User: The target is an integrase DNA-binding domain-containing protein from Sphingobium, possibly just one domain of it.

Target sequence: MTGRLTAKPQLTYKGRMERHSDTAWLIWSNKRRCWYRPESRGYTLDIAQAGIFTKAEAAQHYDGPEVPRQFRDTEPFPISAARRHIDLCARDIDRTYIQQMANIARLYAAMEEAA

Starting minibinder, 65 residues: NILSDKELKRYSRLYKLMFKFYQNPDSLDDAVAKAGSKEEALEIIKESEKTAKSLKKQLKEGLAQ

Here is the predicted structure of the unmutated complex.
Amino acid sequence: MTGRLTAKPQLTYKGRMERHSDTAWLIWSNKRRCWYRPESRGYTLDIAQAGIFTKAEAAQHYDGPEVPRQFRDTEPFPISAARRHIDLCARDIDRTYIQQMANIARLYAAMEEAA
Amino acid sequence: NILSDKELKRYSRLYKLMFKFYQNPDSLDDAVAKAGSKEEALEIIKESEKTAKSLKKQLKEGLAQ
Repeated sequence: MTGRLTAKPQLTYKGRMERHSDTAWLIWSNKRRCWYRPESRGYTLDIAQAGIFTKAEAAQHYDGPEVPRQFRDTEPFPISAARRHIDLCARDIDRTYIQQMANIARLYAAMEEAA
Repeated sequence: NILSDKELKRYSRLYKLMFKFYQNPDSLDDAVAKAGSKEEALEIIKESEKTAKSLKKQLKEGLAQ
């Protein structure tokens, strides 16, 4: 069973960016119910593939604590709010590595055949 | 409800490593498809292989602490 999540986890975050010193942030889309990927690359349900943004970049998607959550299109999340999910994803390292090596072997084989 | 500076640095570093490690397969296929030559594609694959090995090692070391 993978440690990857396909939905917004239960993260402890009170919606106040100014109270968090984290330099790395994730962005959740309430409209699409998924995470932002890196700039202009779409969205993902997998938190391990969510884009990493600076606080300044993430703040562009922050309406402030006064806007009720149901009216926000996006929610920035500091990396510290995802620590349990980081631990779960990290426990899947060996299986993920095997999958990466298999894909690399497939690509090498494809390059050999193209000759 | 602030985490210690040590904990913040640890999780920030682990997430950055995790992000690079888990995104590697997706970015590799796209980069190989966009390569202008077989030689360029092979170099991209070789660099990705090297990166995956390095990230796995760094992740395991970071988690052991």

How does this design sit on the target?

Advisor: It lays two helices against a mostly helical surface. From the binder's first helix, Met18, Phe21 and Tyr22 meet the target between Ile86 and Gln100, while Asp29 reaches the target's Asn103 and Arg106. The second helix covers target residues from Ala90 to Met111. All structures and binding effects discussed here are computed, not measured in a laboratory. Each candidate is compared with the best design so far, called the reference.

User: What does Y22W do?

Advisor: Predicted affinity is about unchanged, so the start remains the reference. The binder's Tyr22 touches target Arg4, Ala48 and Thr96 and hydrogen-bonds to the backbone of Cys89. Tryptophan gives up that bond and Ala48 but reaches Leu5, Asp92 and Ile93, so its broader ring may make up for the loss.

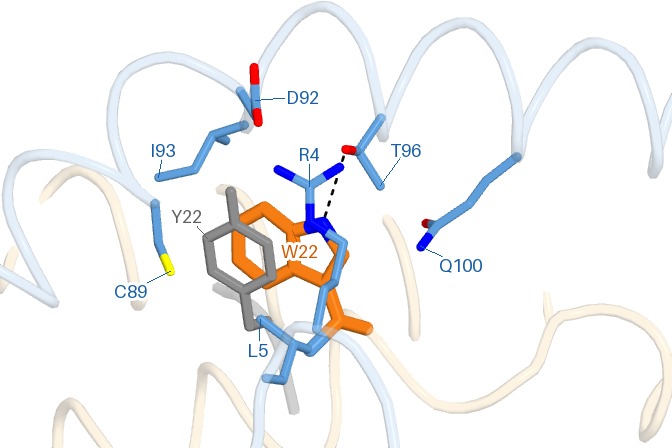
Y22W is shown near target Arg4, Cys89, Ile93 and Thr96, with the old side chain gray, the new one orange and target residues blue. Here and below, any dashes link polar atoms that lie close in one sampled model; only those that persist from model to model count as bonds in the text.

User: What about D26P?

Advisor: It is predicted to weaken binding greatly. Asp26, in the binder's first helix, has no stable target contact, yet the proline variant cannot be placed reliably. Contacts don't explain this, though proline lacks a backbone amide hydrogen and may disturb the helix.

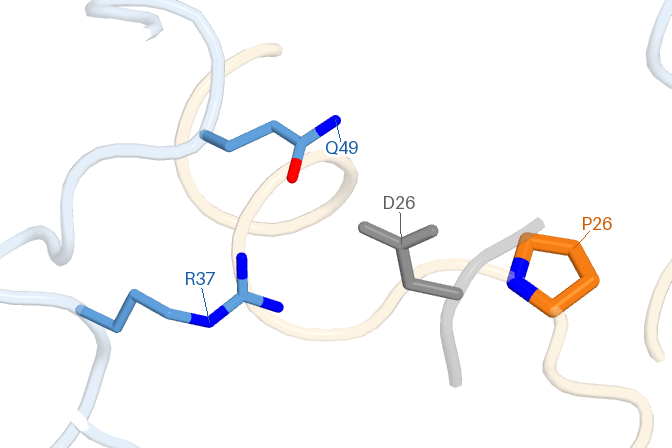
D26P is overlaid on the reference pose, with target Arg37 and Gln49.

User: And L59K?

Advisor: Predicted affinity falls sharply. Leu59, in the binder's second helix, rests against target Ile93, and with lysine no dependable binding arrangement emerges. A charged group is probably a poor partner for that hydrocarbon side chain.

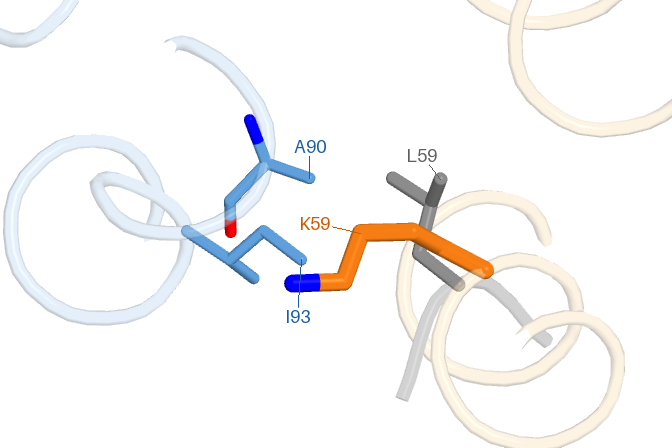
L59K is overlaid on the reference pose beside target Ala90 and Ile93.

User: How does Y22R+D29L fare?

Advisor: The pair is computed to be highly unfavorable. The binder loses its aromatic ring at position 22, along with the Asp29 carboxylate that hydrogen-bonds to target Asn103 and forms a salt bridge with Arg106. The resulting complex is too uncertain to read, and neither mutation can be blamed alone.

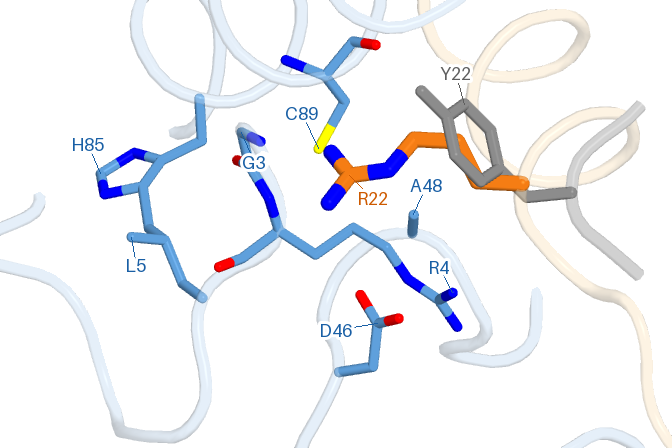
Y22R is overlaid on the reference pose near target Arg4, Ala48 and Cys89.

User: What happens with M18Q?

Advisor: This mutation is predicted to weaken binding severely. The binder's Met18 lies against target Ile86 and Cys89, whereas the glutamine variant finds no convincing placement. The side chains are similar in length, which suggests that the polar amide is the trouble on this nonpolar patch.

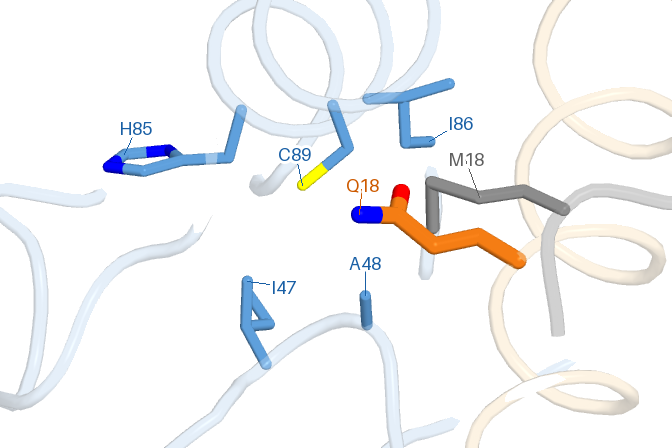
M18Q is overlaid on the reference pose near target His85, Ile86 and Cys89.

User: What about Y22F+L59I?

Advisor: Predicted affinity rises, and this candidate becomes the reference. Without tyrosine's hydroxyl, the binder's Phe22 cannot hydrogen-bond to target Cys89. It leaves Arg4 and Ala48, keeps Thr96 and meets Arg33, Asp92 and Ile93. The binder's Ile59 touches target Ile93, as leucine does. Nonpolar cover of Ile93 from both helices may help, but the credit cannot be divided between the mutations.

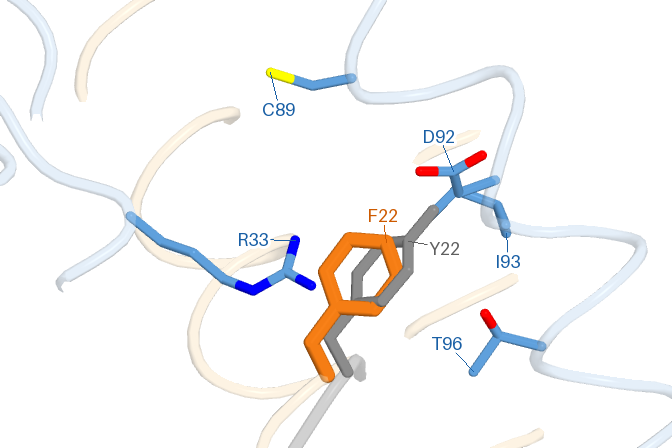
Y22F is shown with target Arg33, Asp92, Ile93 and Thr96, the old binder overlaid on the new pose.

User: What does L8V do?

Advisor: It is computed to be unfavorable. Leu8, early in the binder's first helix, touches target Ala48, while valine keeps no consistent contact, perhaps because it is too short. The hydrogen bond from binder Ser12 to target Asp46 also disappears.

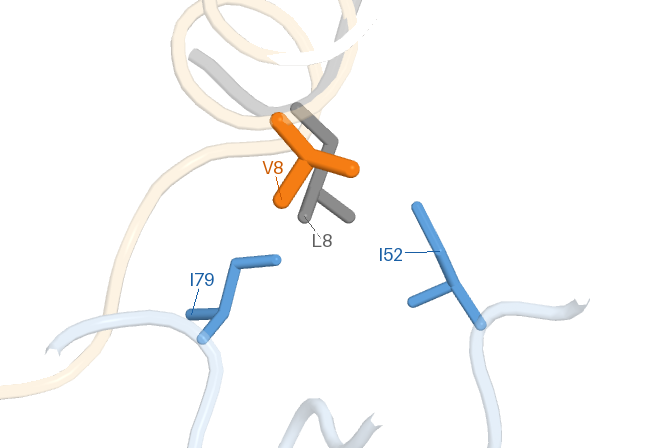
L8V is shown with target Ile52 and Ile79, the old binder overlaid on the new pose.

User: And K38F?

Advisor: Predicted affinity falls. Lys38, in the binder's second helix, leans on target Met111 and hydrogen-bonds to its backbone. Phenylalanine touches both Met111 and Ala115 but cannot make that bond, and the extra nonpolar contact apparently fails to compensate.

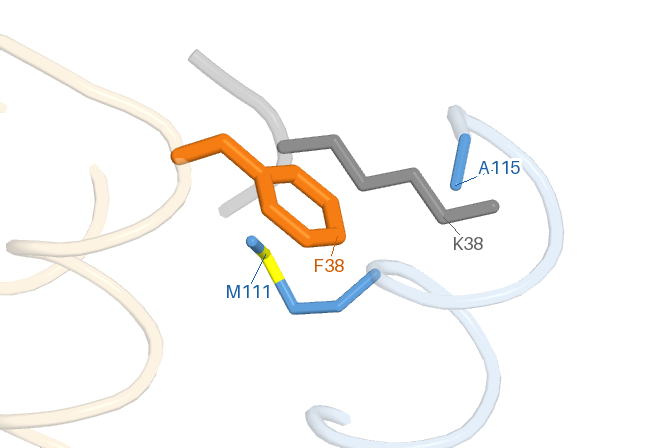
K38F is shown beside target Met111 and Ala115.

User: How does F21I compare?

Advisor: It is predicted to weaken binding greatly. The binder's Phe21 spans target Ile93, Thr96, Tyr97 and Gln100, and its backbone hydrogen-bonds to Gln100. With isoleucine, the binder's position becomes uncertain. A smaller, branched side chain probably cannot cover the surface that the flat ring does.

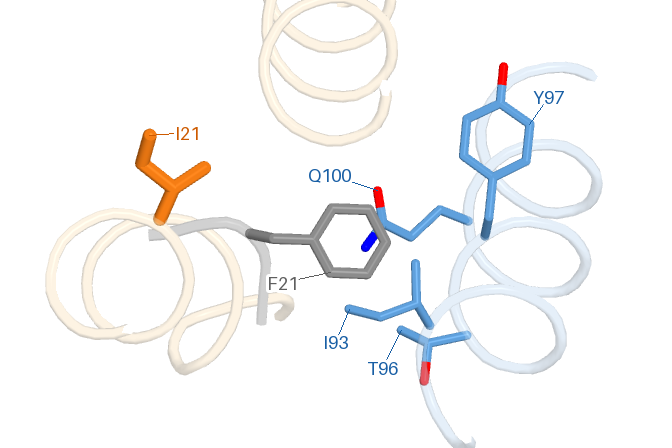
F21I is overlaid on the reference pose with target Ile93, Thr96, Tyr97 and Gln100.

User: And F21V?

Advisor: Predicted affinity again falls steeply. The ring's contacts along the target helix give way to a complex with no reliable geometry. Valine and isoleucine are both hydrophobic, so this site appears to need size or aromatic shape as well.

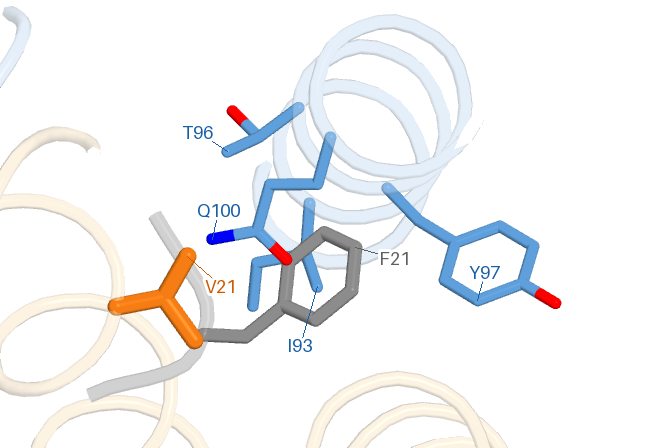
F21V is shown with target Ile93, Thr96, Tyr97 and Gln100.

User: What happens with I59T?

Advisor: It is computed to be very unfavorable. The binder's Ile59 sits against target Ile93, but the threonine variant has no trustworthy fit. Threonine keeps the branching while being smaller and more polar. Together with L59K, this suggests that Ile93 needs a fully nonpolar partner here.

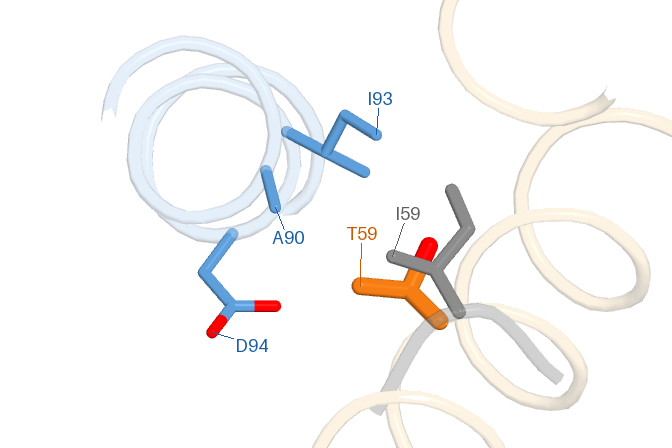
I59T is shown near target Ala90, Ile93 and Asp94.

User: What about L3I+L63V?

Advisor: Together they are predicted to weaken binding. Position 3, in the binder's opening loop, touches target Ile79 either way. At the binder's other end, Leu63 contacts target Ala90 and makes a backbone hydrogen bond to Arg83, whereas valine loses the bond and only grazes Ala90. Shorter reach is a plausible cause, though neither mutation is tested alone.

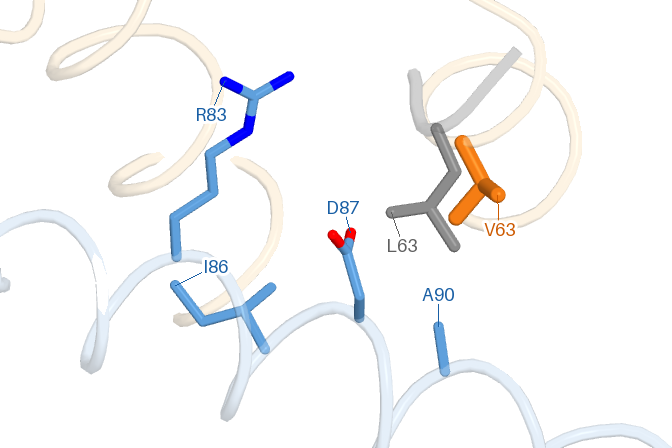
L63V is shown with target Arg83, Ile86, Asp87 and Ala90.

User: What does R10E do?

Advisor: It is computed to be roughly neutral and is not carried forward. The binder's Arg10 lies near the similarly charged target Arg83. Glutamate removes that pairing but forms no lasting contact of its own, so the repulsion may cost little to begin with.

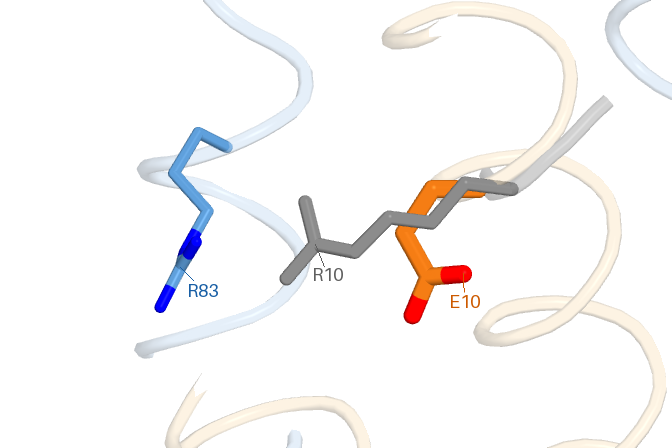
R10E is shown with target Arg83.

User: How does P25T fare?

Advisor: It is predicted to strengthen binding, and this candidate becomes the reference. The binder's Pro25 touches target Gln100. Threonine keeps that contact, adds a hydrogen bond to it and reaches Thr96. Elsewhere, binder Asp26 gains a salt bridge with target Arg33 and binder Met18 meets target Ile93, although binder Phe21 loses its contacts with Gln100. The benefit may come from the new interactions, from removing a helical proline, or both.

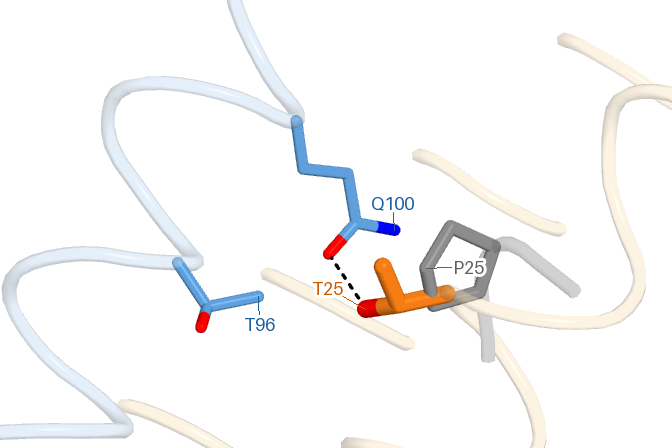
P25T is shown beside target Thr96 and Gln100.

User: And S12I+T25S?

Advisor: Predicted affinity falls a long way. The binder's Ser12 hydrogen-bonds to target Asp46 and the backbone of Ile47, while isoleucine merely touches Ala48. Serine at binder position 25 still meets target Gln100 but loses the hydrogen bond and the Thr96 contact. The binder also shifts, taking its Leu8 off the target. The lost hydrogen bonds probably matter, but the two mutations' effects cannot be separated.

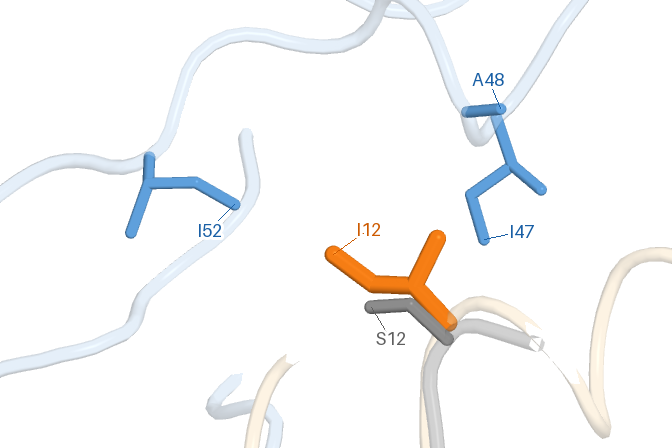
S12I is shown with target Ile47, Ala48 and Ile52, the old binder overlaid on the new pose.

User: What about F22R?

Advisor: It is computed to be strongly unfavorable. The binder's Phe22 nestles among target Arg33, Asp92, Ile93 and Thr96, whereas arginine only brushes Leu5. A flexible, charged chain seems a poor substitute at a site that accommodates tyrosine, tryptophan and phenylalanine.

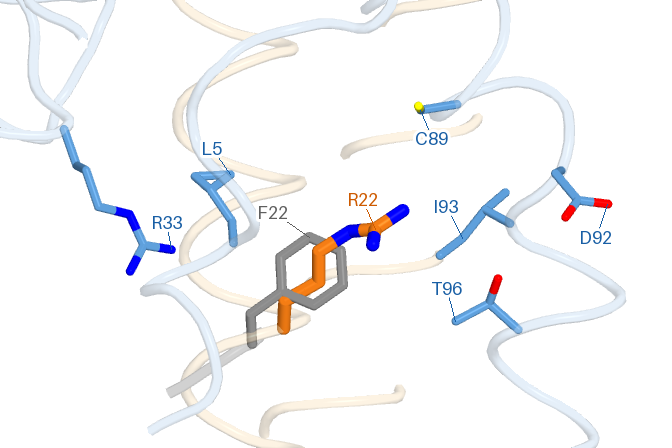
F22R is shown with target Leu5, Arg33, Asp92, Ile93 and Thr96.

User: What does S12T do?

Advisor: Predicted affinity holds about level, and the reference keeps serine. Threonine preserves the hydrogen bonds to target Asp46 and the Ile47 backbone, suggesting that the hydroxyl is what counts and an extra methyl is tolerated.

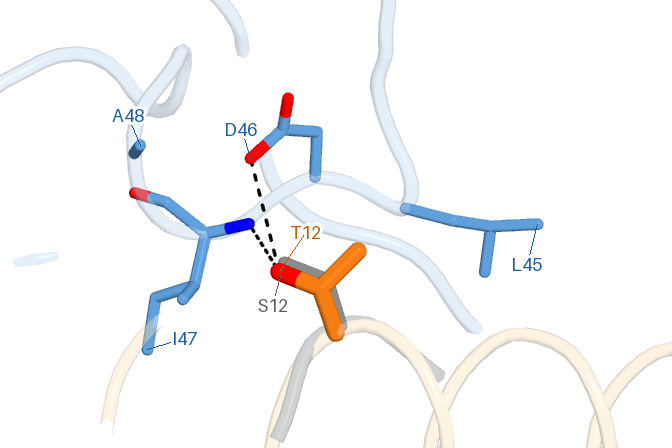
S12T is shown with target Leu45, Asp46, Ile47 and Ala48.

User: Which design comes out best overall?

Advisor: The one carrying Y22F+P25T+L59I. It is predicted to bind far more strongly than the start, and its interface is modelled with confidence.

Final sequence: NILSDKELKRYSRLYKLMFKFFQNTDSLDDAVAKAGSKEEALEIIKESEKTAKSLKKQIKEGLAQ

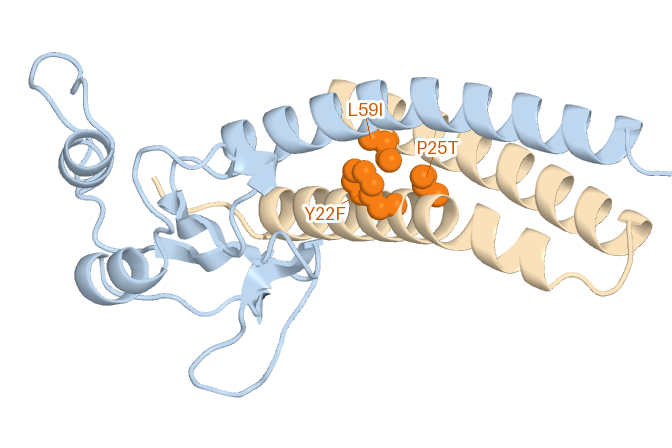
The whole final complex is shown with the target pale blue, the binder pale orange and the Y22F+P25T+L59I side chains as orange spheres.

User: So what does this target want from a binder?

Advisor: The predictions favor nonpolar cover around target Ile93, supplied by binder Met18, Phe21, Phe22 and Ile59. That means aromatic rings at 21 and 22, a hydrophobic chain at 18, and leucine or isoleucine at 59.

Around this core, they favor hydrogen-bonding side chains on the binder: threonine at 25 for target Gln100, serine or threonine at 12 for target Asp46, and lysine at 38 for the backbone of target Met111. Leucine is preferred to valine at binder position 8. The binder's Asp29 and Leu63 also look worth keeping, though that evidence comes only from paired mutations.

They disfavor charged or polar substitutions in the core, smaller branched residues in place of the binder's Phe21, and proline at position 26 of its first helix.